The target is a MATH domain-containing protein from Chenopodioideae, the plant group that includes spinach and beet. The sequence used here may be only one domain of it. MATH domains are best known as modules that bind other proteins.

Target sequence: MRCNIKVTCNAGNYSFEFTDPSKPVRTFRTRRPCHFIFEIDNYKQLVESMEIANLKYFETPDFTVGDEKWSMCIYPNGNKERQGSDYVSLYLKRLKSAGRSKEANASMKFFILEQNSDEYLVIEDLGEKHFDVRGRKWGIAQAIALDDFTDKDNGFLVDNTCTFGAEVFITSAEPSYSKMSLVNSISNYFFKIVDESSFL

The binder is a nanobody, a single antibody domain that reaches its target mainly through three loops, CDR1, CDR2 and CDR3. Residues in both chains are numbered sequentially along the sequence shown.

Starting binder: QVQLQESGGGLVQPGGSLRLSCAASGTILSLSPVGWYRQAPGKERELVASIYVSGNLYYAESVEGRFTISRDNVKNTLYLQMNSLKPEDTAMYYCRDKAYGSWGQGTQVTVSS

Modelled complex:
């Protein structure tokens, strides 16, 4: 699936991501990611435009896993504040849901297509991560070395085209809870439902 | 920590054979494209042979029919059987694990009379 690229700069989010210091596990897999695939067909121009605009990362379109919406944040020149210099950094962001606020624990896999063999590099942080209502990001600052990514013989960036992907595995969340209460009036009941929707 | 350790190089006459080995730790070779590269003096490093996760094999045109790549998943070891060696096969041979981008230290193969 090919997605249009949206480049955003969230000044308040530059220092608000978390990186697990444990080293990621790296493998290859022949099957594509089940949850999200994102192709970029003008990568050099994207990176040059980001440098001119002083942007550190761009955010992909959202995708849905479970009842949650997610996006990837991709740092083409690495998240330097988290020791990502000379790497591509990859992060997963949980997007806020309208009407309801939930915390989620999830684990994640990042994918980079190797175009010559049609296989995917899989980069996995082994621990589950806590995503709270503030929209925190978790990721891997040293996802792939820039030299490895840009070497055309490696097949990740070929003809100015590359493909990233993600899988999200929600490992624990608060159980769903519902309560029906007969209150003094229908307006109290209606406002209670509206107030719960605004907790997000 | 990924570690790749090559062995089995040496001096051999033209037409001879050698078998290179690459023992790996810190990575599982069956879960990554793995391959042999070589670098002759004054030349760029080139891919000689590889095994992809799909099981597909690759050989450079210059070695096809003479070299055989294989992997022992129990020993986590990659092999290169080199037959009908020629002087142009003289190079330092390296093992590589593509998932980590890791290289071994290399083993020298020299083909001369």
């Amino acid at each position: 699936m090919r997605c249009n690229i949206k480049v955003t700069c969230n000044a308040g989010n530059y220092s608000f991501e978390f990186t697990d210091p444990s080293k990621p596990v790296r493998t290859f897999r022949t099957r594509r990611p089940c949850h999200f695939i994102f192709e970029i067909d003008n990568y050099k121009q994207l990176v040059e435009s980001m440098e001119i605009a002083n942007l550190k990362y761009f955010e992909t379109p959202d995708f849905t896993v479970g009842d949650e919406k997610w996006s990837m944040c991709i740092y083409p020149n690495g998240n330097k504040e988290r020791q990502g210099s000379d790497y591509v950094s990859l992060y997963l962001k949980r997007l806020k849901s309208a009407g309801r606020s939930k915390e989620a624990n999830a684990s994640m896999k990042f994918f980079i297509l190797e175009q010559n063999s049609d296989e995917y590099l899989v980069i996995e942080d082994l621990g589950e991560k806590h995503f709270d209502v503030r929209g925190r990001k978790w990721g891997i600052a040293q996802a792939i070395a820039l030299d490895d990514f840009t070497d055309k013989d490696n097949g990740f960036l070929v003809d100015n085209t590359c493909t990233f992907g993600a899988e999200v595995f929600i490992t624990s969340a608060e159980p769903s809870y519902s309560k029906m209460s007969l209150v003094n009036s229908i307006s109290n009941y209606f406002f209670k439902i509206v107030d719960e929707s605004s907790f997000l | 920590q990924v570690q790749l350790q090559e062995s089995g190089g040496g001096l051999v006459q033209p037409g001879g054979s050698l078998r290179l080995s690459c023992a790996a730790s810190g990575t599982i070779l069956s879960l990554s494209p793995v391959g042999w590269y070589r670098q002759a003096p004054g030349k760029e490093r080139e891919l000689v042979a590889s095994i992809y996760v799909s099981g597909n094999l690759y050989y450079a045109e210059s070695v096809e029919g003479r070299f055989t790549i294989s992997r022992d998943n129990v020993k986590n070891t990659l092999y290169l059987q080199m037959n009908s060696l020629k002087p142009e096969d003289t190079a330092m041979y390296y093992c590589r694990d593509k998932a980590y981008g890791s290289w071994g230290q290399g083993t020298q193969v020299t083909v001369s009379s």

The site on the target combines a strand running through V25, R26, T27 and F28 with neighbouring strand residues E114, E119 and L121. Loop residues P24, T30, S117 and F156 border it, and helix residues D148, D153 and N154 lie to one side. It therefore offers a greasy aromatic patch at F28, several acidic side chains, and exposed strand backbone that can form hydrogen bonds.

Everything below, structures and outcomes alike, is a computer model's opinion of the interface; nothing has been measured at the bench.

In the starting model, the binder's L31 and P33 (CDR1) pack on the target's T27 and F28, and L31 also pairs backbone to backbone with F28. In CDR2, Y52 packs on S117, V53 packs on F28, and the backbones of V53 and S54 hydrogen-bond to E119. In CDR3, R96 forms a salt bridge with D148 and a hydrogen bond with N154, while K98 reaches F28, E114 and N154. A99 packs on R26, T27 and F28, and Y100 packs on R26 and hydrogen-bonds to its backbone. This design is the first baseline.

Trial 1 makes two replacements, L31->M in CDR1 and Y100->E in CDR3. The predicted effect on the binder's hold on the target is much looser, so the baseline stays. The model no longer settles on a placement it trusts, which leaves no new contacts to read. At stake are L31's contacts with T27 and F28 and Y100's with R26. Glutamate has no aromatic ring to lay against R26, which may contribute, but the two changes can't be separated.

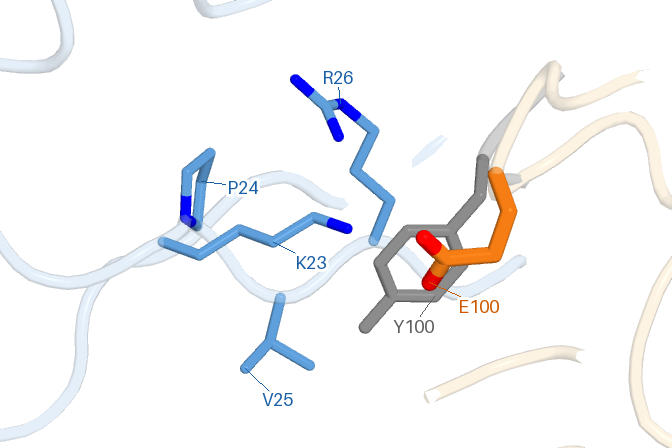
Y100->E in close-up, with the old side chain in gray, the new one in orange, and the target's K23, P24, V25 and R26 in blue. Only one of the repeated predictions is pictured each time, with dashes for its possible hydrogen bonds; the text counts only contacts that most of the models share.

Trial 2 pairs L31->N in CDR1 with Y52->T in CDR2. Here the two together raise predicted binding, and the result becomes the new baseline. N31 keeps both of L31's contacts, the packing on T27 and the backbone pairing with F28. Y52's packing on S117 gives way to a hydrogen bond from T52 to E119, and the unchanged K98 now also packs on F156. Threonine's small hydroxyl probably suits the acidic E119, though the gain belongs to the pair.

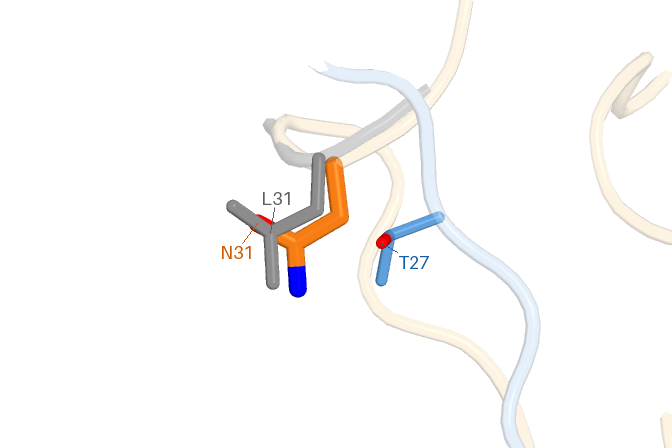
L31->N in close-up, beside the target's T27.

Trial 3 assesses P33->Q in CDR1, Y58->K in CDR2 and G101->S in CDR3. The binder is predicted to outperform the baseline by a wide margin, and it takes over as the baseline. Q33 still packs on F28, as P33 does, but adds hydrogen bonds to E114, S117 and E119. S101 hydrogen-bonds to D148, which G101 only grazes. Position 58 has no steady contact with the target before or after. The likely reason is that polar side chains now meet polar target groups, but no single replacement can claim the gain.

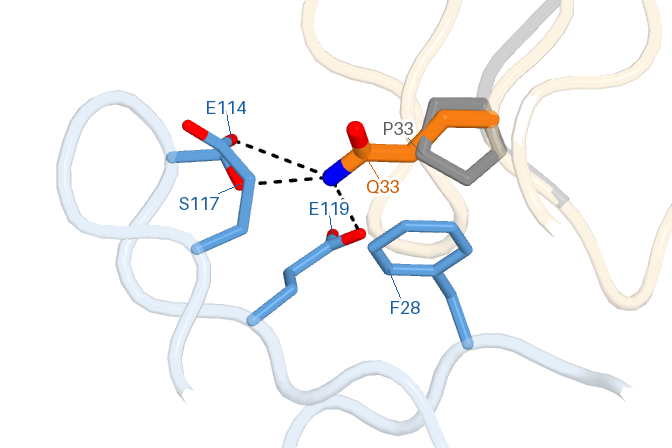
P33->Q in close-up, with the target's F28, E114, S117 and E119.

Trial 4 changes N31->I, S54->K and S101->D, one replacement in each loop. The hold on the target is predicted to become much looser, and the baseline stands. Again no trustworthy placement emerges. In the baseline, N31 touches T27 and F28, S101 hydrogen-bonds to D148, and S54 bonds to E119 through both its backbone and its side chain. Placing aspartate where S101 meets D148 would bring two negative charges together, a plausible part of the trouble.

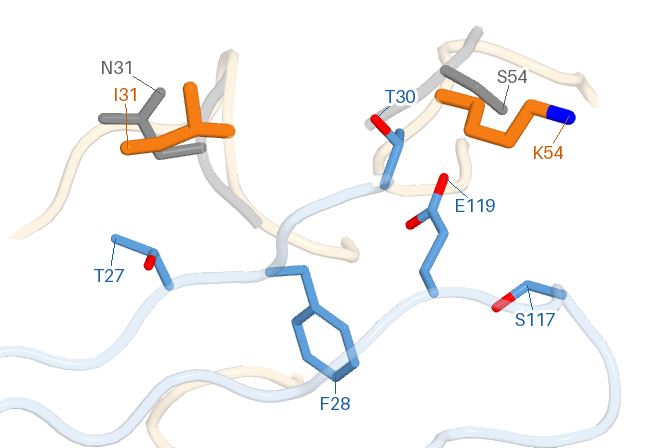
S54->K and N31->I, laid onto the earlier design's pose, near the target's T27, F28, T30, S117 and E119.

Trial 5 combines S54->H in CDR2 with A99->L in CDR3. Together they sharply lower predicted binding, so the baseline is unchanged. H54 keeps the backbone hydrogen bond to E119 and packs on T30, but the side-chain bond to E119 is gone. L99 packs on the same R26, T27 and F28 as A99 does. Nearby, K98 loses F156 and Y100 loses its hydrogen bond to R26's backbone. Leucine's extra bulk may be disturbing these neighbours.

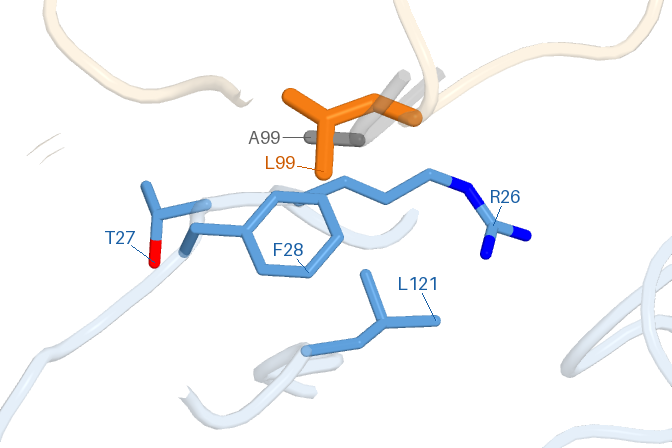
A99->L in close-up, with the target's R26, T27, F28 and L121.

Trial 6 assesses T52->S in CDR2 and S101->L in CDR3. The binder is predicted to perform about like the baseline, which is kept. S52 holds the hydrogen bond to E119, as expected of a residue that shares threonine's hydroxyl. L101 gives up S101's hydrogen bond to D148 and instead packs on I144 and D148. The backbone of A99 also gains a hydrogen bond to R26. One kind of contact seems to stand in for another here.

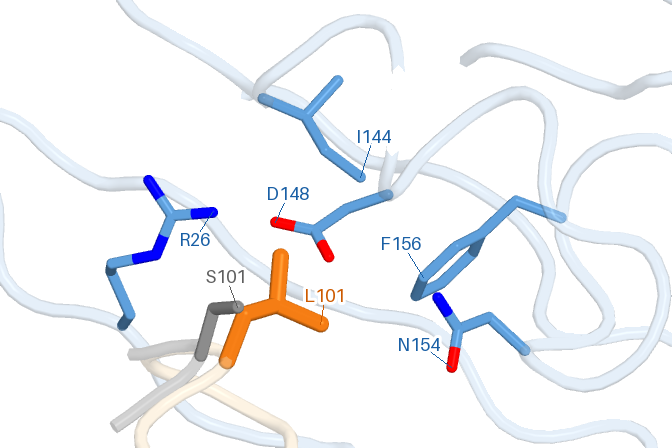
S101->L in close-up, with the target's R26, I144, D148, N154 and F156.

Trial 7 replaces N31->M in CDR1 and T52->L in CDR2. The predicted hold is much looser, and the baseline stays in place. The whole binder shifts on the target. M31 has no steady contact, where N31 packs on T27 and pairs with F28. L52 packs on S117 but can't replace T52's hydrogen bond to E119, since its side chain is purely greasy. That loss is a likely factor, though not an isolated one.

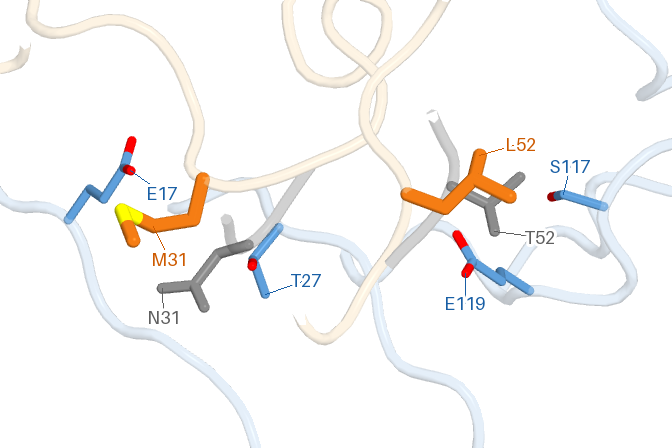
N31->M and T52->L in close-up, with the target's E17, T27, S117 and E119.

Trial 8 alters two neighbours in CDR1, S32->N and Q33->N. Here predicted binding falls steeply, and the baseline carries on. N33 still packs on F28 and hydrogen-bonds to E119, but Q33's bonds to E114 and S117 disappear; asparagine is shorter, which may be why. N32 only brushes R26, T27 and F28, little more than S32's light touch on F28. V53 trades its backbone hydrogen bond to E119 for packing on the same residue.

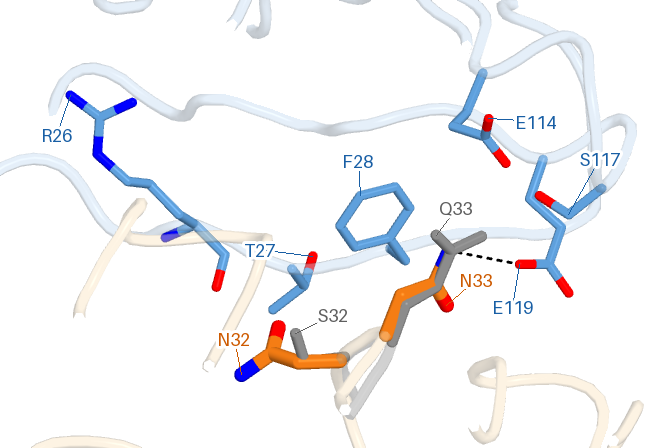
Q33->N and S32->N in close-up, with the target's R26, T27, F28, E114, S117 and E119.

Trial 9 brings in N31->T, A99->G and Y100->Q. With all three, the binder is predicted to fall far short of the baseline, which remains. T31 reproduces both of N31's contacts, with T27 and F28. In CDR3, G99 merely grazes R26, F28 and L121 where A99 packs firmly, and Q100 grazes R26 and D148 without Y100's packing or hydrogen bond. Glycine has no side chain to pack and glutamine has no ring, so the weakened CDR3 contacts are the likelier cause.

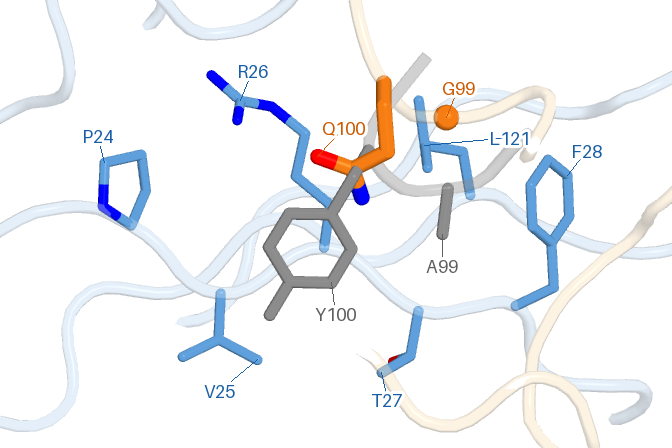
A99->G and Y100->Q in close-up, with the target's P24, V25, R26, T27, F28 and L121.

Trial 10 makes the replacements Q33->P, which restores the starting residue, and T52->H. The predicted effect is a much looser hold, and the baseline keeps its place. P33 packs on F28 but has none of Q33's hydrogen bonds to E114, S117 and E119. H52 packs on S117 and loses T52's bond to E119. Further losses are S54's side-chain bond to E119, R96's salt bridge with D148 and K98's packing on F156. Proline's side chain can't hydrogen-bond, which probably matters here.

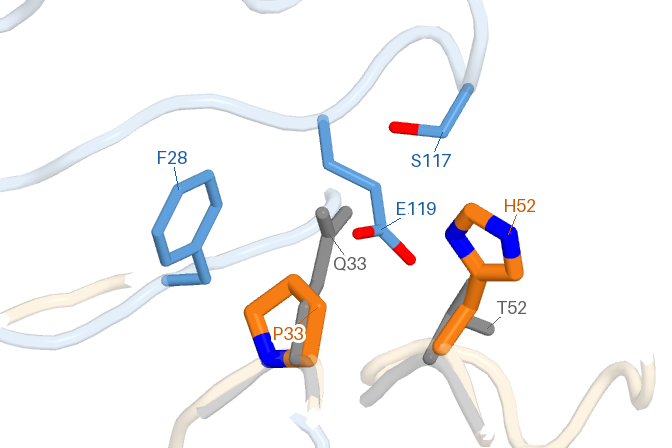
Q33->P and T52->H, with the old binder laid onto the new pose, near the target's F28, S117 and E119.

Trial 11 changes two CDR3 residues, R96->E and Y100->H. Here the pair greatly lowers predicted binding, leaving the baseline as it is. The model finds no placement it can stand behind. R96 normally forms a salt bridge with D148 and a hydrogen bond with N154, while Y100 packs on R26 and bonds to its backbone. Glutamate reverses the charge at 96, so attraction to D148 would turn into repulsion, a reasonable suspect.

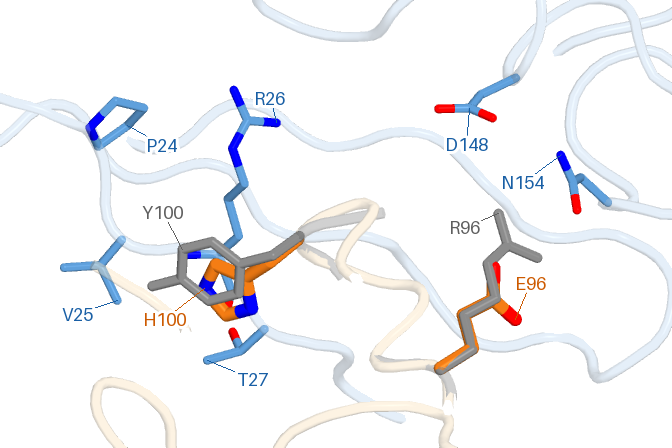
Y100->H and R96->E, laid onto the earlier design's pose, near the target's P24, V25, R26, T27, D148 and N154.

Trial 12 assesses N31->S, S54->V and Y100->F. The binder is predicted to do far worse than the baseline, which holds. S31 keeps the backbone pairing with F28 but not the packing on T27. V54 loses both hydrogen bonds to E119 and only skims T30 and E119. F100 skims R26, without Y100's hydrogen bond. V53 gains packing on E119, but R96 loses its bond to N154 and A99 its packing on T27. Valine and phenylalanine both lack the hydroxyl they replace, a likely contributor.

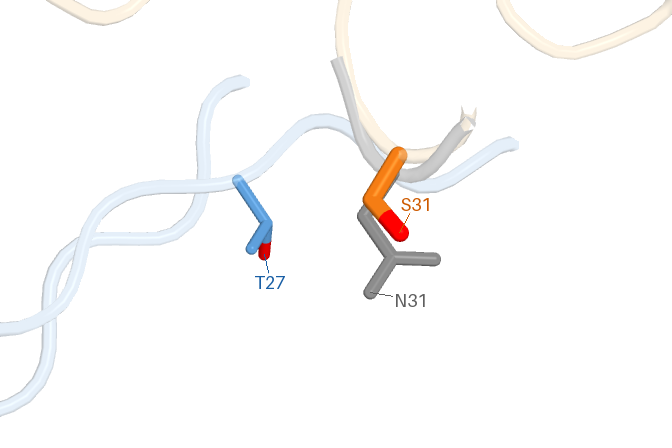
N31->S in close-up, beside the target's T27.

Trial 13 pairs A99->V with Y100->F, both in CDR3. The hold is predicted to be much looser, and the baseline is retained. V99 still packs on F28 but swaps R26 and T27 for L121 and F156. F100 barely meets R26 and has no hydroxyl to bond with its backbone. V53 picks up packing on E119, while R96 loses N154 and S101 loses D148. Valine's added bulk may push the loop toward a different arrangement.

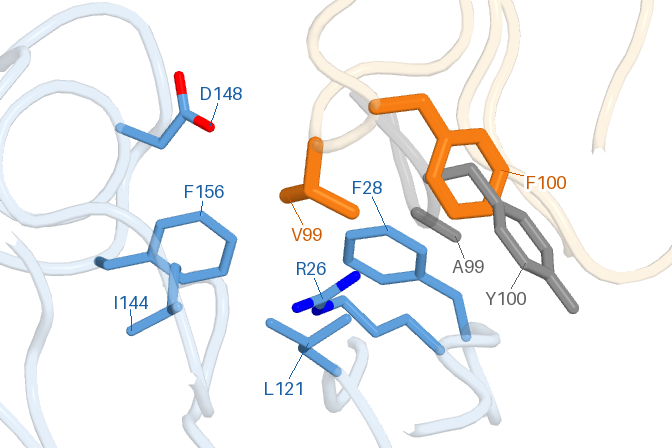
A99->V and Y100->F, with the old binder laid onto the new pose, near the target's R26, F28, L121, I144, D148 and F156.

Trial 14 introduces Q33->W, S54->R and Y100->W. Here the trio lowers predicted binding, plainly but less drastically than many changes above, and the baseline stays. R54 gains a great deal: a salt bridge and packing with E119, packing on T30, and side-chain hydrogen bonds to the backbones of T30, S117 and D118, all while keeping its own backbone bond to E119. W100 packs on V25 and R26 and still bonds to R26's backbone. W33, however, keeps only F28. Losing Q33's three polar partners may outweigh the additions.

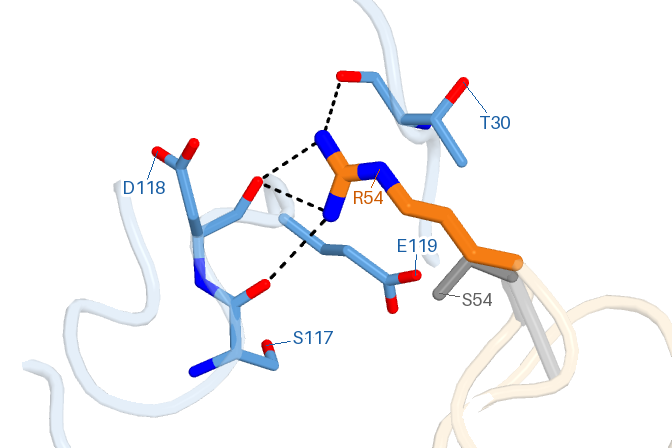
S54->R in close-up, with the target's T30, S117, D118 and E119.

Trial 15 makes the CDR1 replacements N31->E and S32->K. The binder is predicted to fall far below the baseline, which is kept. E31 retains the backbone pairing with F28 but drops N31's packing on T27, which K32 takes up instead. In CDR3, R96 loses its hydrogen bond to N154, A99 its packing on T27, and Y100 its bond to R26's backbone. The contacts show CDR3 loosening but not why changes in CDR1 should cause it.

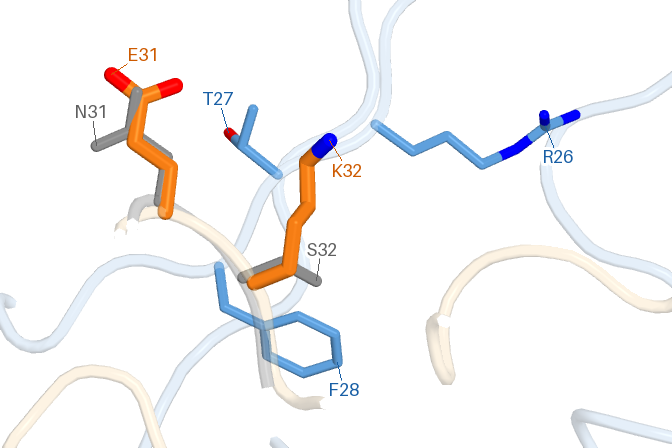
N31->E and S32->K in close-up, with the target's R26, T27 and F28.

Trial 16 puts in two tyrosines, Q33->Y in CDR1 and V53->Y in CDR2. The predicted hold becomes much looser, and the baseline is untouched. Y33 packs on F28, E114 and S117 but makes none of Q33's hydrogen bonds. Y53 packs on F28, R29 and T30 and keeps V53's backbone bond to E119. T52 gains packing on S117, and K98 loses N154. The missing bonds at 33 may count, but the contacts don't fully explain so large a drop.

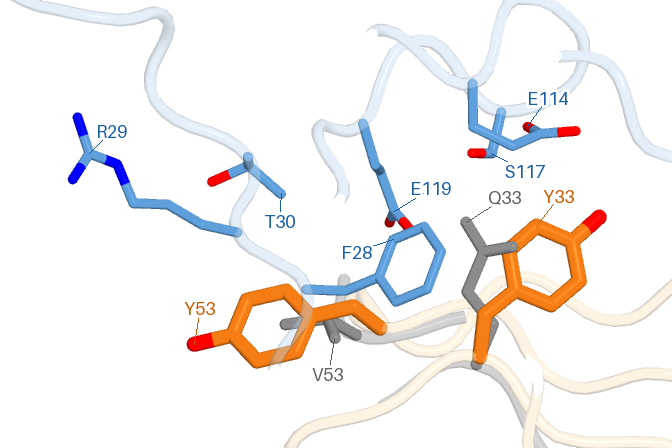
Q33->Y and V53->Y in close-up, with the target's F28, R29, T30, E114, S117 and E119.

Trial 17 changes S32->Y, S54->G and R96->S. All together, they strongly reduce predicted binding, and the baseline stands. The model can't place this binder with any confidence. In the baseline, S32 only grazes F28, S54 bonds to E119 through backbone and side chain, and R96 holds D148 and N154. Serine carries no charge, so the salt bridge with D148 can't form, which is one plausible reason.

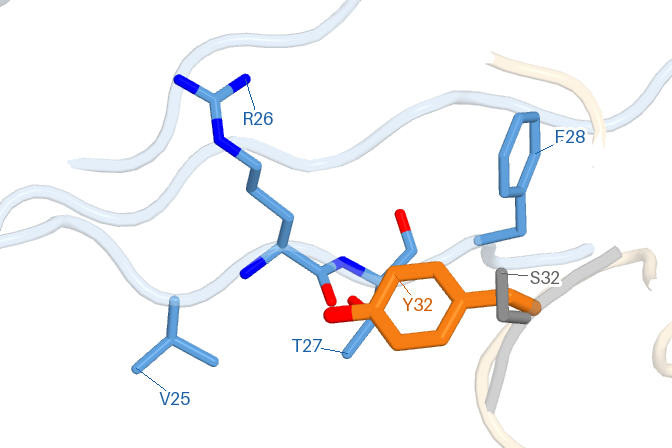
S32->Y, laid onto the earlier design's pose, near the target's V25, R26, T27 and F28.

The best design overall is therefore the one from trial 3. It carries L31->N, Y52->T, P33->Q, Y58->K and G101->S, and is predicted to bind far better than the starting binder.

Final binder: QVQLQESGGGLVQPGGSLRLSCAASGTILSNSQVGWYRQAPGKERELVASITVSGNLKYAESVEGRFTISRDNVKNTLYLQMNSLKPEDTAMYYCRDKAYSSWGQGTQVTVSS

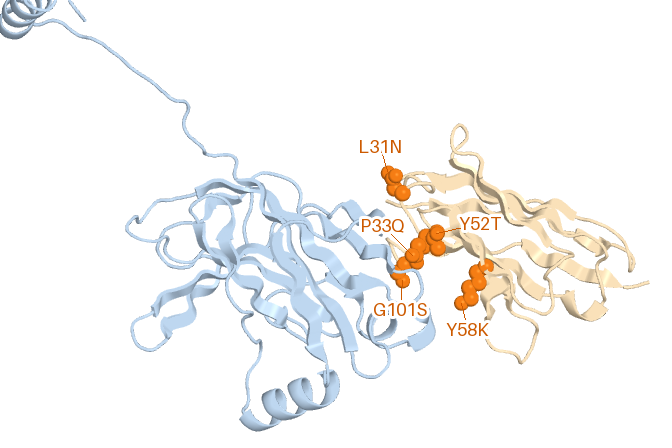
The whole final complex, with the target in pale blue, the binder in pale orange, and the side chains that differ from the start as orange spheres.

What do the predictions favor against this target? At position 33, a side chain that covers F28 and also hydrogen-bonds to E114, S117 and E119. Glutamine does both; proline, asparagine, tryptophan and tyrosine all lose some or all of those bonds, and every set containing one is predicted to be weaker. At 52, a small hydroxyl residue facing E119 looks best, with threonine and serine apparently interchangeable, while leucine and histidine appear only in weaker sets.

At 54, serine is the safest choice. Even arginine, with its many new contacts, comes in a weaker set, so acidic neighbours alone don't justify a positive charge there. At 96, arginine suits D148 and N154, and both sets that remove its charge lose a confident placement. At 99, alanine's modest size is favored over glycine, valine or leucine. At 100, tyrosine offers both a ring for R26 and a hydroxyl for its backbone; tryptophan keeps similar contacts, but in a weaker set.

Position 101 is more tolerant, accepting serine or leucine, though aspartate near D148 looks risky. At 31, asparagine is the best residue seen, but threonine keeps its contacts in a set that still does poorly, so the reason remains open. V53 and K98 also carry contacts; V53 is replaced only once, alongside another change, and K98 never. Most of these replacements were made in groups, so each preference is a lead to test one residue at a time. The main things to avoid are negative charge facing D148, extra bulk at 99, and giving up the hydrogen bonds to E119 for greasy contact alone.